# Tuning a minibinder against a PIN-family toxin

The target is a putative PIN-family toxin from a Bacteroidota toxin-antitoxin system, possibly one domain of the full protein.

Target sequence: MIKLETKPLKMDLQKRSLIKFSMKRKRIIFDTNALISAFLLKKSVSSLAFDSALMKGEIITSEVIHKEFVTVFFRNKFDNYVTFANRLELVESLESQLLFWPENLIKPLQICRDPHDDIYLELAVASHAFCIVTGDRDLLSIDPFYETRIVTASDFLSLF

The starting design was an 86-residue minibinder: MKPVREQLMDGATYLQRRVPERLGESNPEAARGFAKILREIKRLVAEAPNAEALEEARGPLTRTFIAFGMQVRITAREEAAREARQ

Computed backbone of the complex, before any changes:
């Protein structure tokens, strides 16, 4: 029983690609730990969520959020999992894939007990983000936040 | 696990390769300027008195390496835009 790839399927995929290109892309925010998990744990739910977000949406960040990610990711506790040079390469790739929201368009908020969590909510409000992908229970407890969903990587994959 | 000095040197060496890849043909003057900065950083890492000094400098050096890479990419993007208008 041999089935050939059919011409109708190839044409349908091309048409679907054009339709997706014409649609407005949703903005997705990843917290620091979700990004680290995506890069260190290949084939994980976090890695799949990151890849899905790149394919179907637009991953956004801010300078403050990106500085936090870099600060955490380059700590020596990760040296056994990934070399310093490989982290530079990963960050270079990440910076080419992210949309940096202008910092002057992001208003301060005082919502969460931990101010580090507020930076994600502030970006979400400024950018009209579709969702924040996080495992942080304090952030998850706020879902929904205005027009933004706050979800785990697993739940994010169900949304897309 | 590599010692911190070797890890930081490998990071600087990675960046050294990226400079000519992005700017060597399009803006060789900028490429030479970036290369000079990296040679100084490598010298400082090599001459650091001990691993403790390097661990203390790890944060500032990380920020410098990231800013350096970003600036190289921005410069390359500006050159591509100028060439596209010709």
């Amino acid at each position: 029983m041999i089935k050939l790839e059919t011409k109708p399927l190839k044409m349908d995929l091309q048409k679907r690609s054009l339709i997706k290109f014409s649609m407005k892309r949703k903005r997705i925010i990843f917290d620091t730990n979700a990004l680290i998990s995506a890069f260190l744990l290949k084939k994980s739910v976090s890695s799949l969520a990151f890849d899905s977000a790149l394919m179907k949406g637009e991953i956004i960040t801010s300078e403050v959020i990106h500085k936090e990610f870099v600060t955490v990711f380059f700590r020596n506790k990760f040296d056994n999992y990934v070399t310093f040079a490989n982290r530079l390469e990963l960050v270079e790739s990440l910076e080419s894939q992210l949309l940096f929201w202008p910092e002057n368009l992001i208003k301060p908020l005082q919502i969460c007990r931990d101010p580090h969590d507020d930076i994600y909510l502030e970006l979400a409000v400024a950018s009209h983000a579709f969702c924040i992908v996080t495992g942080d229970r304090d952030l998850l407890s706020i879902d929904p936040f205005y027009e933004t969903r706050i979800v785990t990587a697993s739940d994010f994959l169900s949304l897309f | 696990m590599k010692p911190v000095r070797e890890q930081l040197m490998d990071g600087a060496t990675y960046l050294q390769r990226r400079v000519p890849e992005r700017l060597g043909e399009s803006n060789p003057e900028a490429a030479r300027g970036f290369a000079k900065i990296l040679r100084e950083i490598k010298r400082l890492v090599a001459e650091a008195p001990n691993a403790e000094a390097l661990e203390e400098a790890r944060g500032p050096l990380t920020r410098t390496f990231i800013a350096f890479g970003m600036q190289v990419r921005i410069t390359a993007r500006e050159e591509a835009a100028r060439e596209a208008r010709q």

The site is mostly helical. It presents the target's hydrophobic V70, F74, F84, L88 and V91 alongside the acidic E63, D79, E89, E92 and E95, and the binder approached it mainly through helices 1 and 3.

All structures here were modeled, so every effect on binding is a prediction and none is a measurement. A script chose the swaps, always in the binder, and each variant was built on and compared with the incumbent, the best design so far.

## 1. D10G + I66P

D10G + I66P ranked far lower than the starting design, with no reliable docking. D10 in helix 1 had only grazed the target's A85, but I66 in helix 3 had rested against its F74 and V91. Glycine loosens helices and proline breaks their backbone hydrogen bonding, so either could have undermined the binding face.

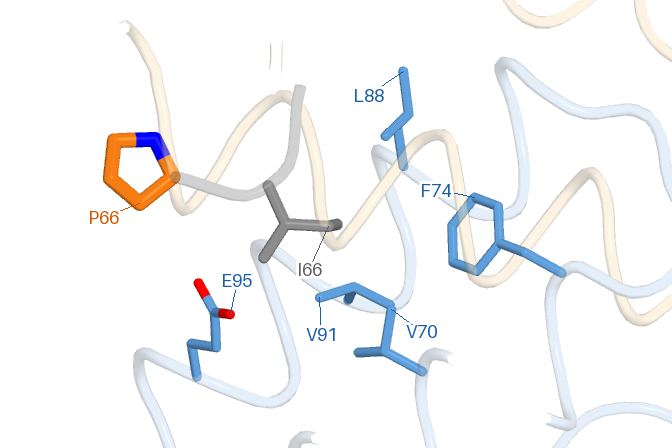
I66P, laid onto the earlier pose near target F74 and V91, with the old side chain gray, the new one orange and target residues blue. These views use one predicted model apiece and draw its polar contacts as dashes; the description keeps to bonds found in a majority of the models.

## 2. Y14F + Q16D

Y14F + Q16D ranked higher and became the incumbent. Phenylalanine kept tyrosine's contacts with the target's L88 and E89 but gave up the hydrogen bond to E92, suggesting that the ring mattered more than its hydroxyl. The binder's R18 also gained a salt bridge to target E89. Position 16 made no lasting contact before or after, though neither swap can take sole credit.

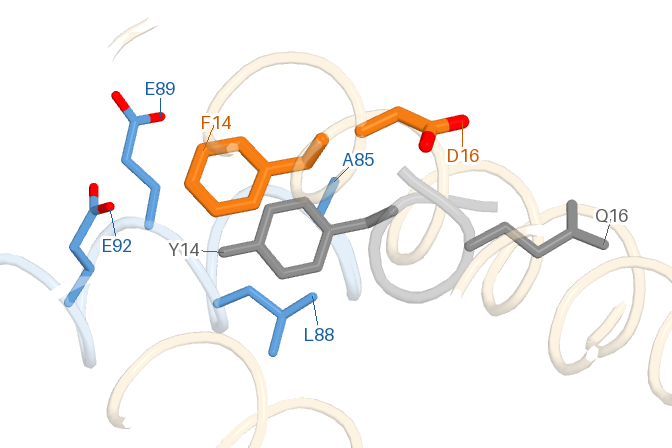
Y14F + Q16D, with target A85, L88, E89 and E92.

## 3. Q7L + F14H + L15Y + R58T

This combination ranked far lower and could not be placed with confidence. Leucine cannot make Q7's hydrogen bond to the target's F84 backbone, and threonine cannot replace R58's salt bridge to its D79. F14H and L15Y also put more polar groups where the binder had met target L88. Any of these might have contributed.

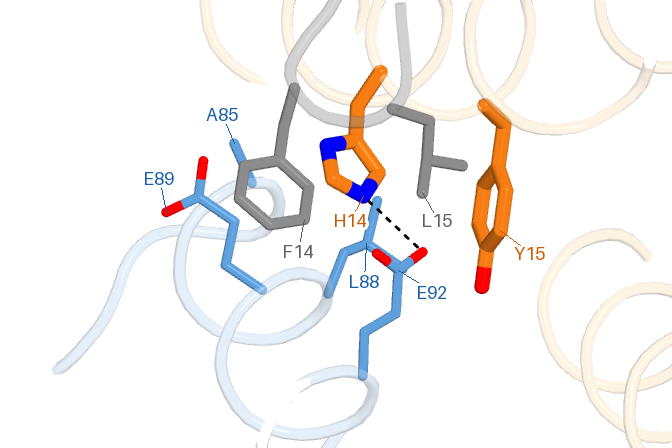
F14H and L15Y near target L88, E89 and E92.

## 4. F14R + E79V

With F14R + E79V, the design ranked far lower. R14 still lay against the target's L88 and E89, adding a hydrogen bond to the L88 backbone and a salt bridge to E92. However, the binder's Q7 lost its backbone hydrogen bond and L15 left target L88. Binder position 79 stayed off the interface. The new polar contacts may have come at the cost of seating helix 1 well.

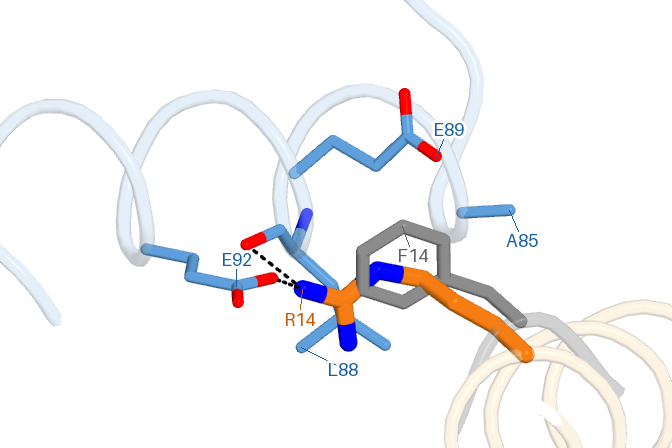
F14R among target A85, L88, E89 and E92.

## 5. Q7L + E55Y + R58E + R77K

These swaps ranked far lower, leaving the binding mode uncertain. R58E put a negative charge where arginine had paired with the target's D79, a plausible source of repulsion, and Q7L again removed a hydrogen-bonding group. E55Y took away an acid near that same aspartate, but any benefit was hidden. R77 had no regular target partner.

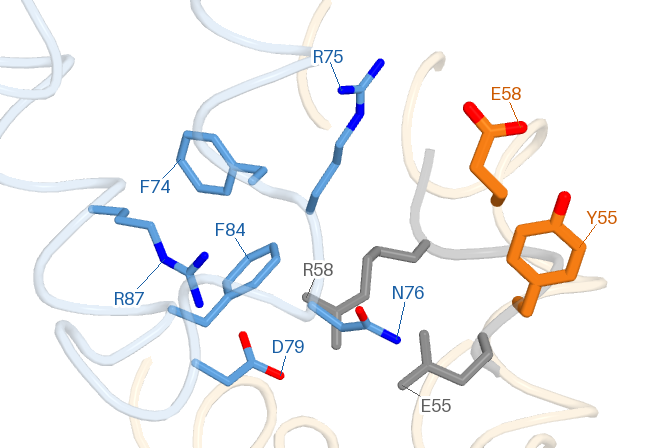
R58E and E55Y, laid onto the earlier pose near target N76, D79 and R87.

## 6. R58K + R73A

R58K + R73A also ranked far lower, without a trustworthy pose. In helix 3, R58 had bonded to the target's F74 backbone and D79, while R73 had paired with its E95. Lysine keeps the charge but lacks arginine's broad hydrogen-bonding head, and alanine offers neither. Which loss mattered more is unresolved.

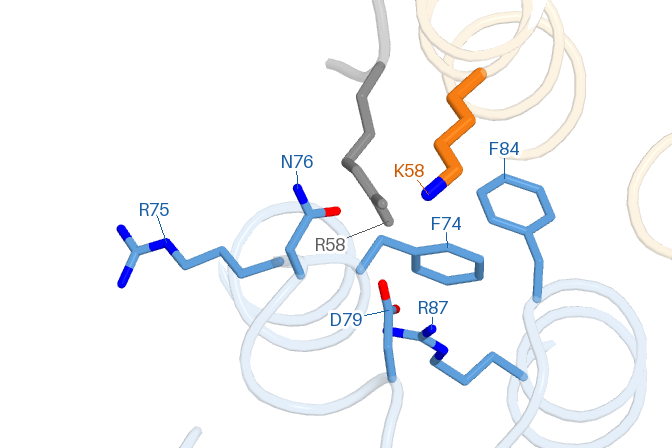
R58K with target F74, N76, D79 and R87.

## 7. Q7T + R18Q + R82H

Q7T + R18Q + R82H ranked higher and took over as incumbent. T7 hydrogen-bonded to the backbone of target A85 as well as F84. Q18 surrendered arginine's salt bridges to target E89 and E92, and binder position 82 remained out of contact.

The pose also shifted. The binder's R58 and L61 came against target F84, while its F65 left that ring and I66 left target F74. The gain may reflect this new seating more than any single bond.

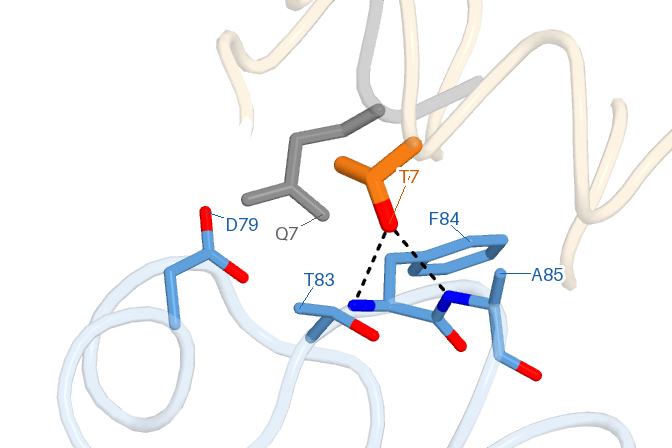
Q7T beside target T83, F84 and A85.

## 8. V4L + F65Y + E83H

V4L + F65Y + E83H ranked about level with the incumbent, which stayed. Y65 kept phenylalanine's place against the target's V70, F74, L88 and V91, and added hydrogen bonds to E95 and the E92 backbone. Those bonds may only have repaid the cost of drawing a hydroxyl out of water. Binder position 4 still just brushed target D79, and position 83 stayed clear.

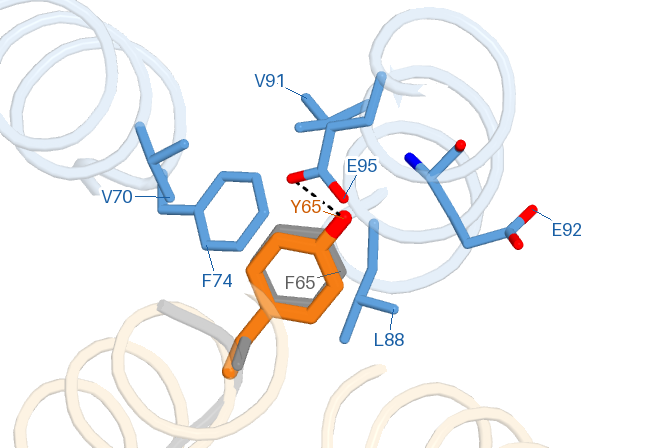
F65Y with target V70, F74, L88, V91, E92 and E95.

## 9. R58L + L61F + F65R + R73Q

This set ranked far lower, and no dependable complex emerged. F65R brought a charge to the target's hydrophobic patch, while R58L and R73Q removed the charges that had paired with its D79, E63 and E95. L61F added bulk beside target F84. With so much disturbed, no single cause stands out.

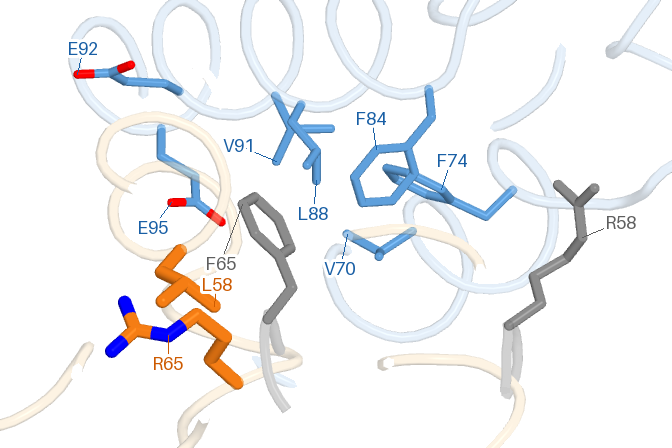
F65R and R58L with target F74, F84, L88 and V91.

## 10. T62M + R77A + E83W

A lower ranking followed T62M + R77A + E83W. Methionine reached beyond the target's F74 to V70 and T71, but the binder's F65 lost touch with target E95. A77 dropped arginine's glancing contacts around target E63 and F100, and W83 found no partner. Extra reach did not bring an overall gain, and the contacts leave the reason unclear.

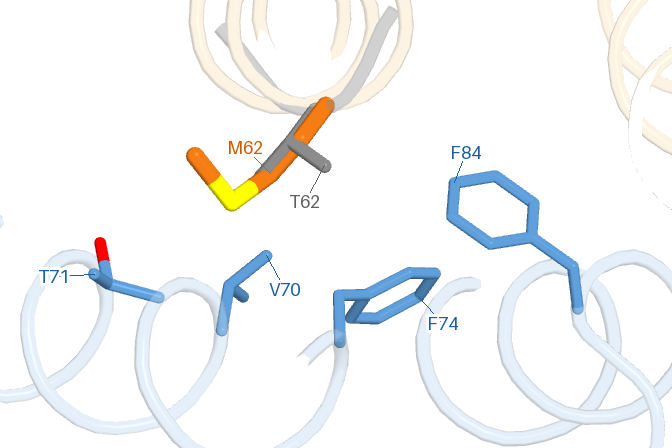
T62M near target V70, T71 and F74.

## 11. T7Q + Q18R + G59A + M70K

T7Q + Q18R + G59A + M70K ranked higher, giving a new incumbent. The restored Q7 now hydrogen-bonded to the backbone of target D79 and F84, and R18 regained its salt bridge to target E92. K70 lay against the target's E63 as methionine had, now with a complementary charge, though no salt bridge appeared. A59 made no lasting contact but may have steadied helix 3, since alanine favors helices more than glycine does. These contributions cannot be separated.

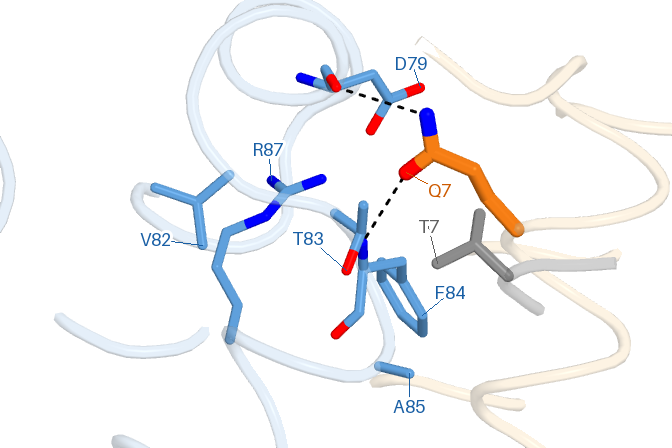
T7Q with target D79, T83, F84 and A85.

## 12. M1F + L8A + F65L + R73F

Together these swaps ranked far lower. A8 scarcely reached the target's F84, which leucine had covered, and the smaller L65 lost target V70. F73 met the target's L99 and F100 but forfeited the salt bridges to E63 and E95. In the binder's opening loop, F1 traded target V82 for Y81. Thinner packing and lost charge pairing probably added up.

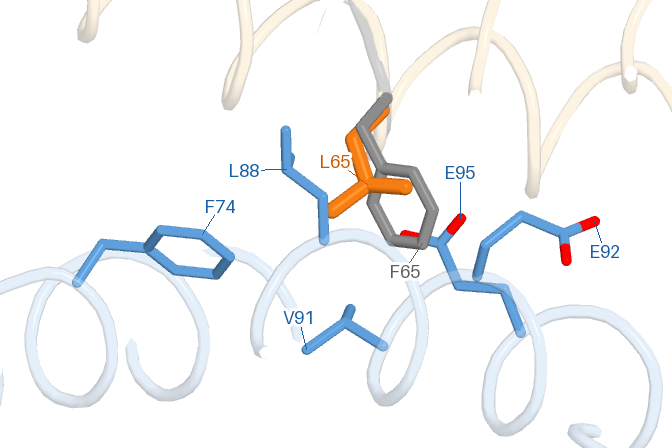
F65L near target F74, L88 and V91, with the old binder laid onto the new pose.

## 13. K70Y + R73Y

The pair K70Y + R73Y ranked lower. Y70 still touched the target's E63 and Y73 its F100, but the salt bridges from position 73 to target E63 and E95 were gone. This acidic end of the site seems to want positive charge, which tyrosine cannot supply.

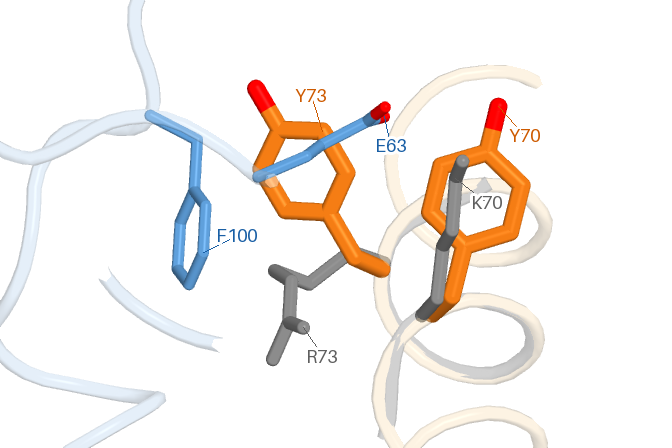
R73Y and K70Y near target E63 and F100, with the old binder laid onto the new pose.

## 14. R18W + R22K + L61M + F65W

The incumbent held, as this variant ranked lower. W18 and K22 both lost the salt bridges that the arginines had made with target E92. M61 stayed against the target's F84, while W65 gained a hydrogen bond to its E95 but lost V70. Weaker charge pairing or a poorer fit for the larger ring could explain the drop.

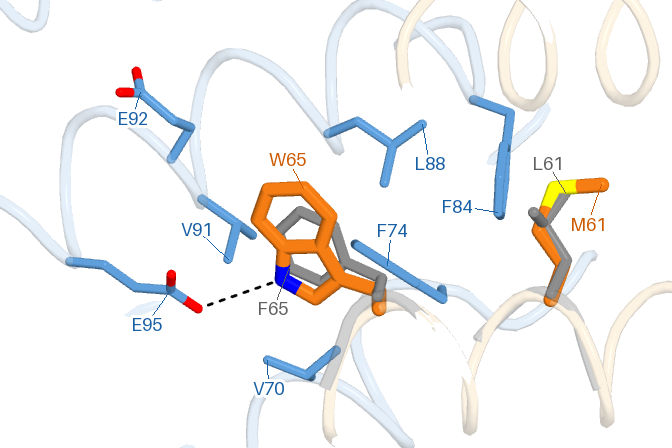
F65W and L61M with target V70, F74, F84 and E95.

## 15. L8M + I66L

L8M + I66L left the ranking essentially unchanged and was not carried forward. M8 still met the target's F84, and L66 kept isoleucine's contacts with its K67 and V70. Both positions appear to tolerate a hydrophobic side chain of similar size.

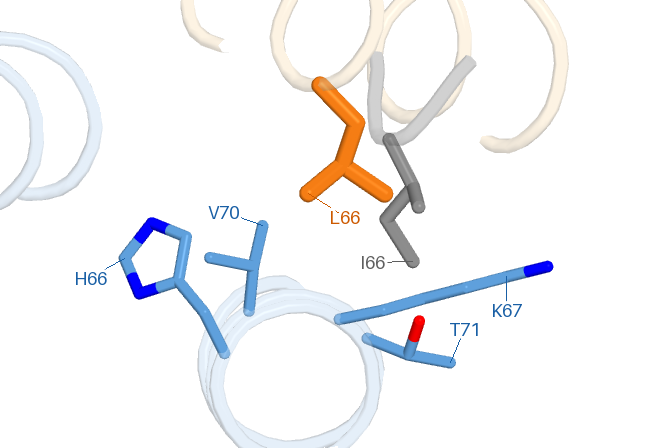
I66L beside target H66, K67, V70 and T71.

## 16. Q7R + F14Y + K70A

This trio ranked about the same, so the incumbent remained. R7 exchanged glutamine's backbone hydrogen bonds for a salt bridge to target D79. Y14 recovered its hydrogen bond to target E92, and A70 largely withdrew from target E63. Either each change was small or gains and losses canceled.

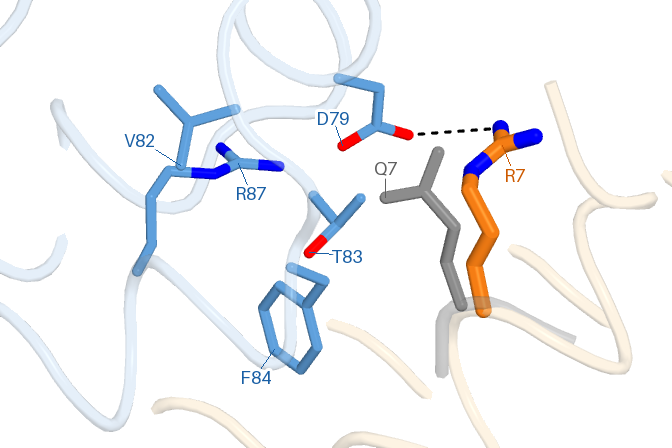
Q7R near target D79, T83 and F84.

## 17. L8M + D10S + F65L + R73K

L8M + D10S + F65L + R73K ranked lower. M8 and S10 preserved the existing contacts with target F84 and A85. L65 still met the hydrophobic patch but lost target E92, and K73 paired with the target's E63 while missing E95. Since L8M had been tolerated in variant 15, the smaller side chains at 65 and 73 are the likelier causes.

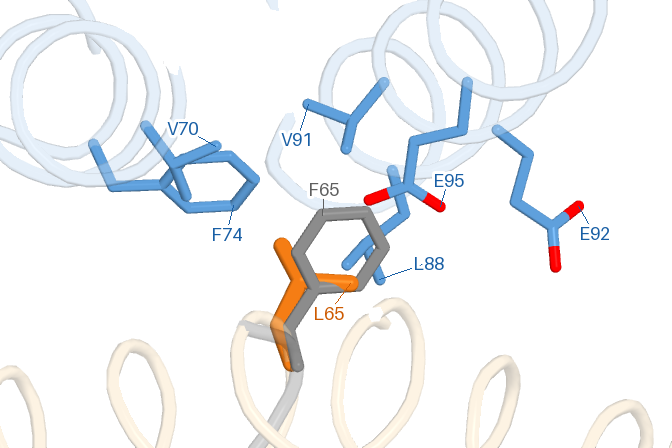
F65L with target V70, F74, L88, V91 and E92.

## What this target wants

The best design was variant 11, which ranked far higher than the start and had a confidently predicted interface. It retained Y14F, Q16D, G59A, M70K and R82H, with Q7 and R18 back to their original identities.

Final sequence: MKPVREQLMDGATFLDRRVPERLGESNPEAARGFAKILREIKRLVAEAPNAEALEEARAPLTRTFIAFGKQVRITAREEAAHEARQ

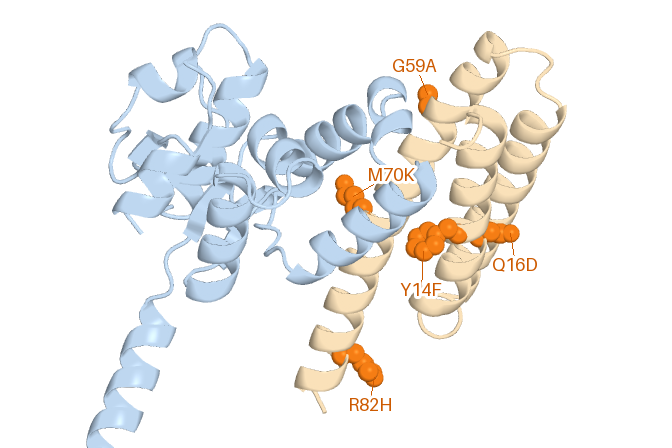
The final complex, with the target pale blue, the binder pale orange and side chains that differ from the start as orange spheres.

The predictions favor a hydrophobic center bordered by arginines. Binder position 65 suits phenylalanine or tyrosine against the target's V70, F74, L88 and V91, and position 14 suits the same rings against its L88 and E89. Leucine-sized side chains at 8 and 61 cover target F84, and one at 66 meets target V70. Position 7 suits a polar residue able to bond around target D79 and F84.

At the edges, the models favor binder R58 for target D79 and the F74 backbone, and R73 for target E63 and E95. Every variant that replaced either ranked lower, even with lysine, though always alongside other swaps. The binder's R18 and R22 complement target E92, although R18 was dispensable in one improved variant.

The predictions argue against proline within the binding helices, charged replacements for the rings at 14 and 65, shrinking position 8 or 65, and trading the helix 3 arginines for hydrophobic bulk. An added hydrogen bond or salt bridge did not by itself ensure a higher rank.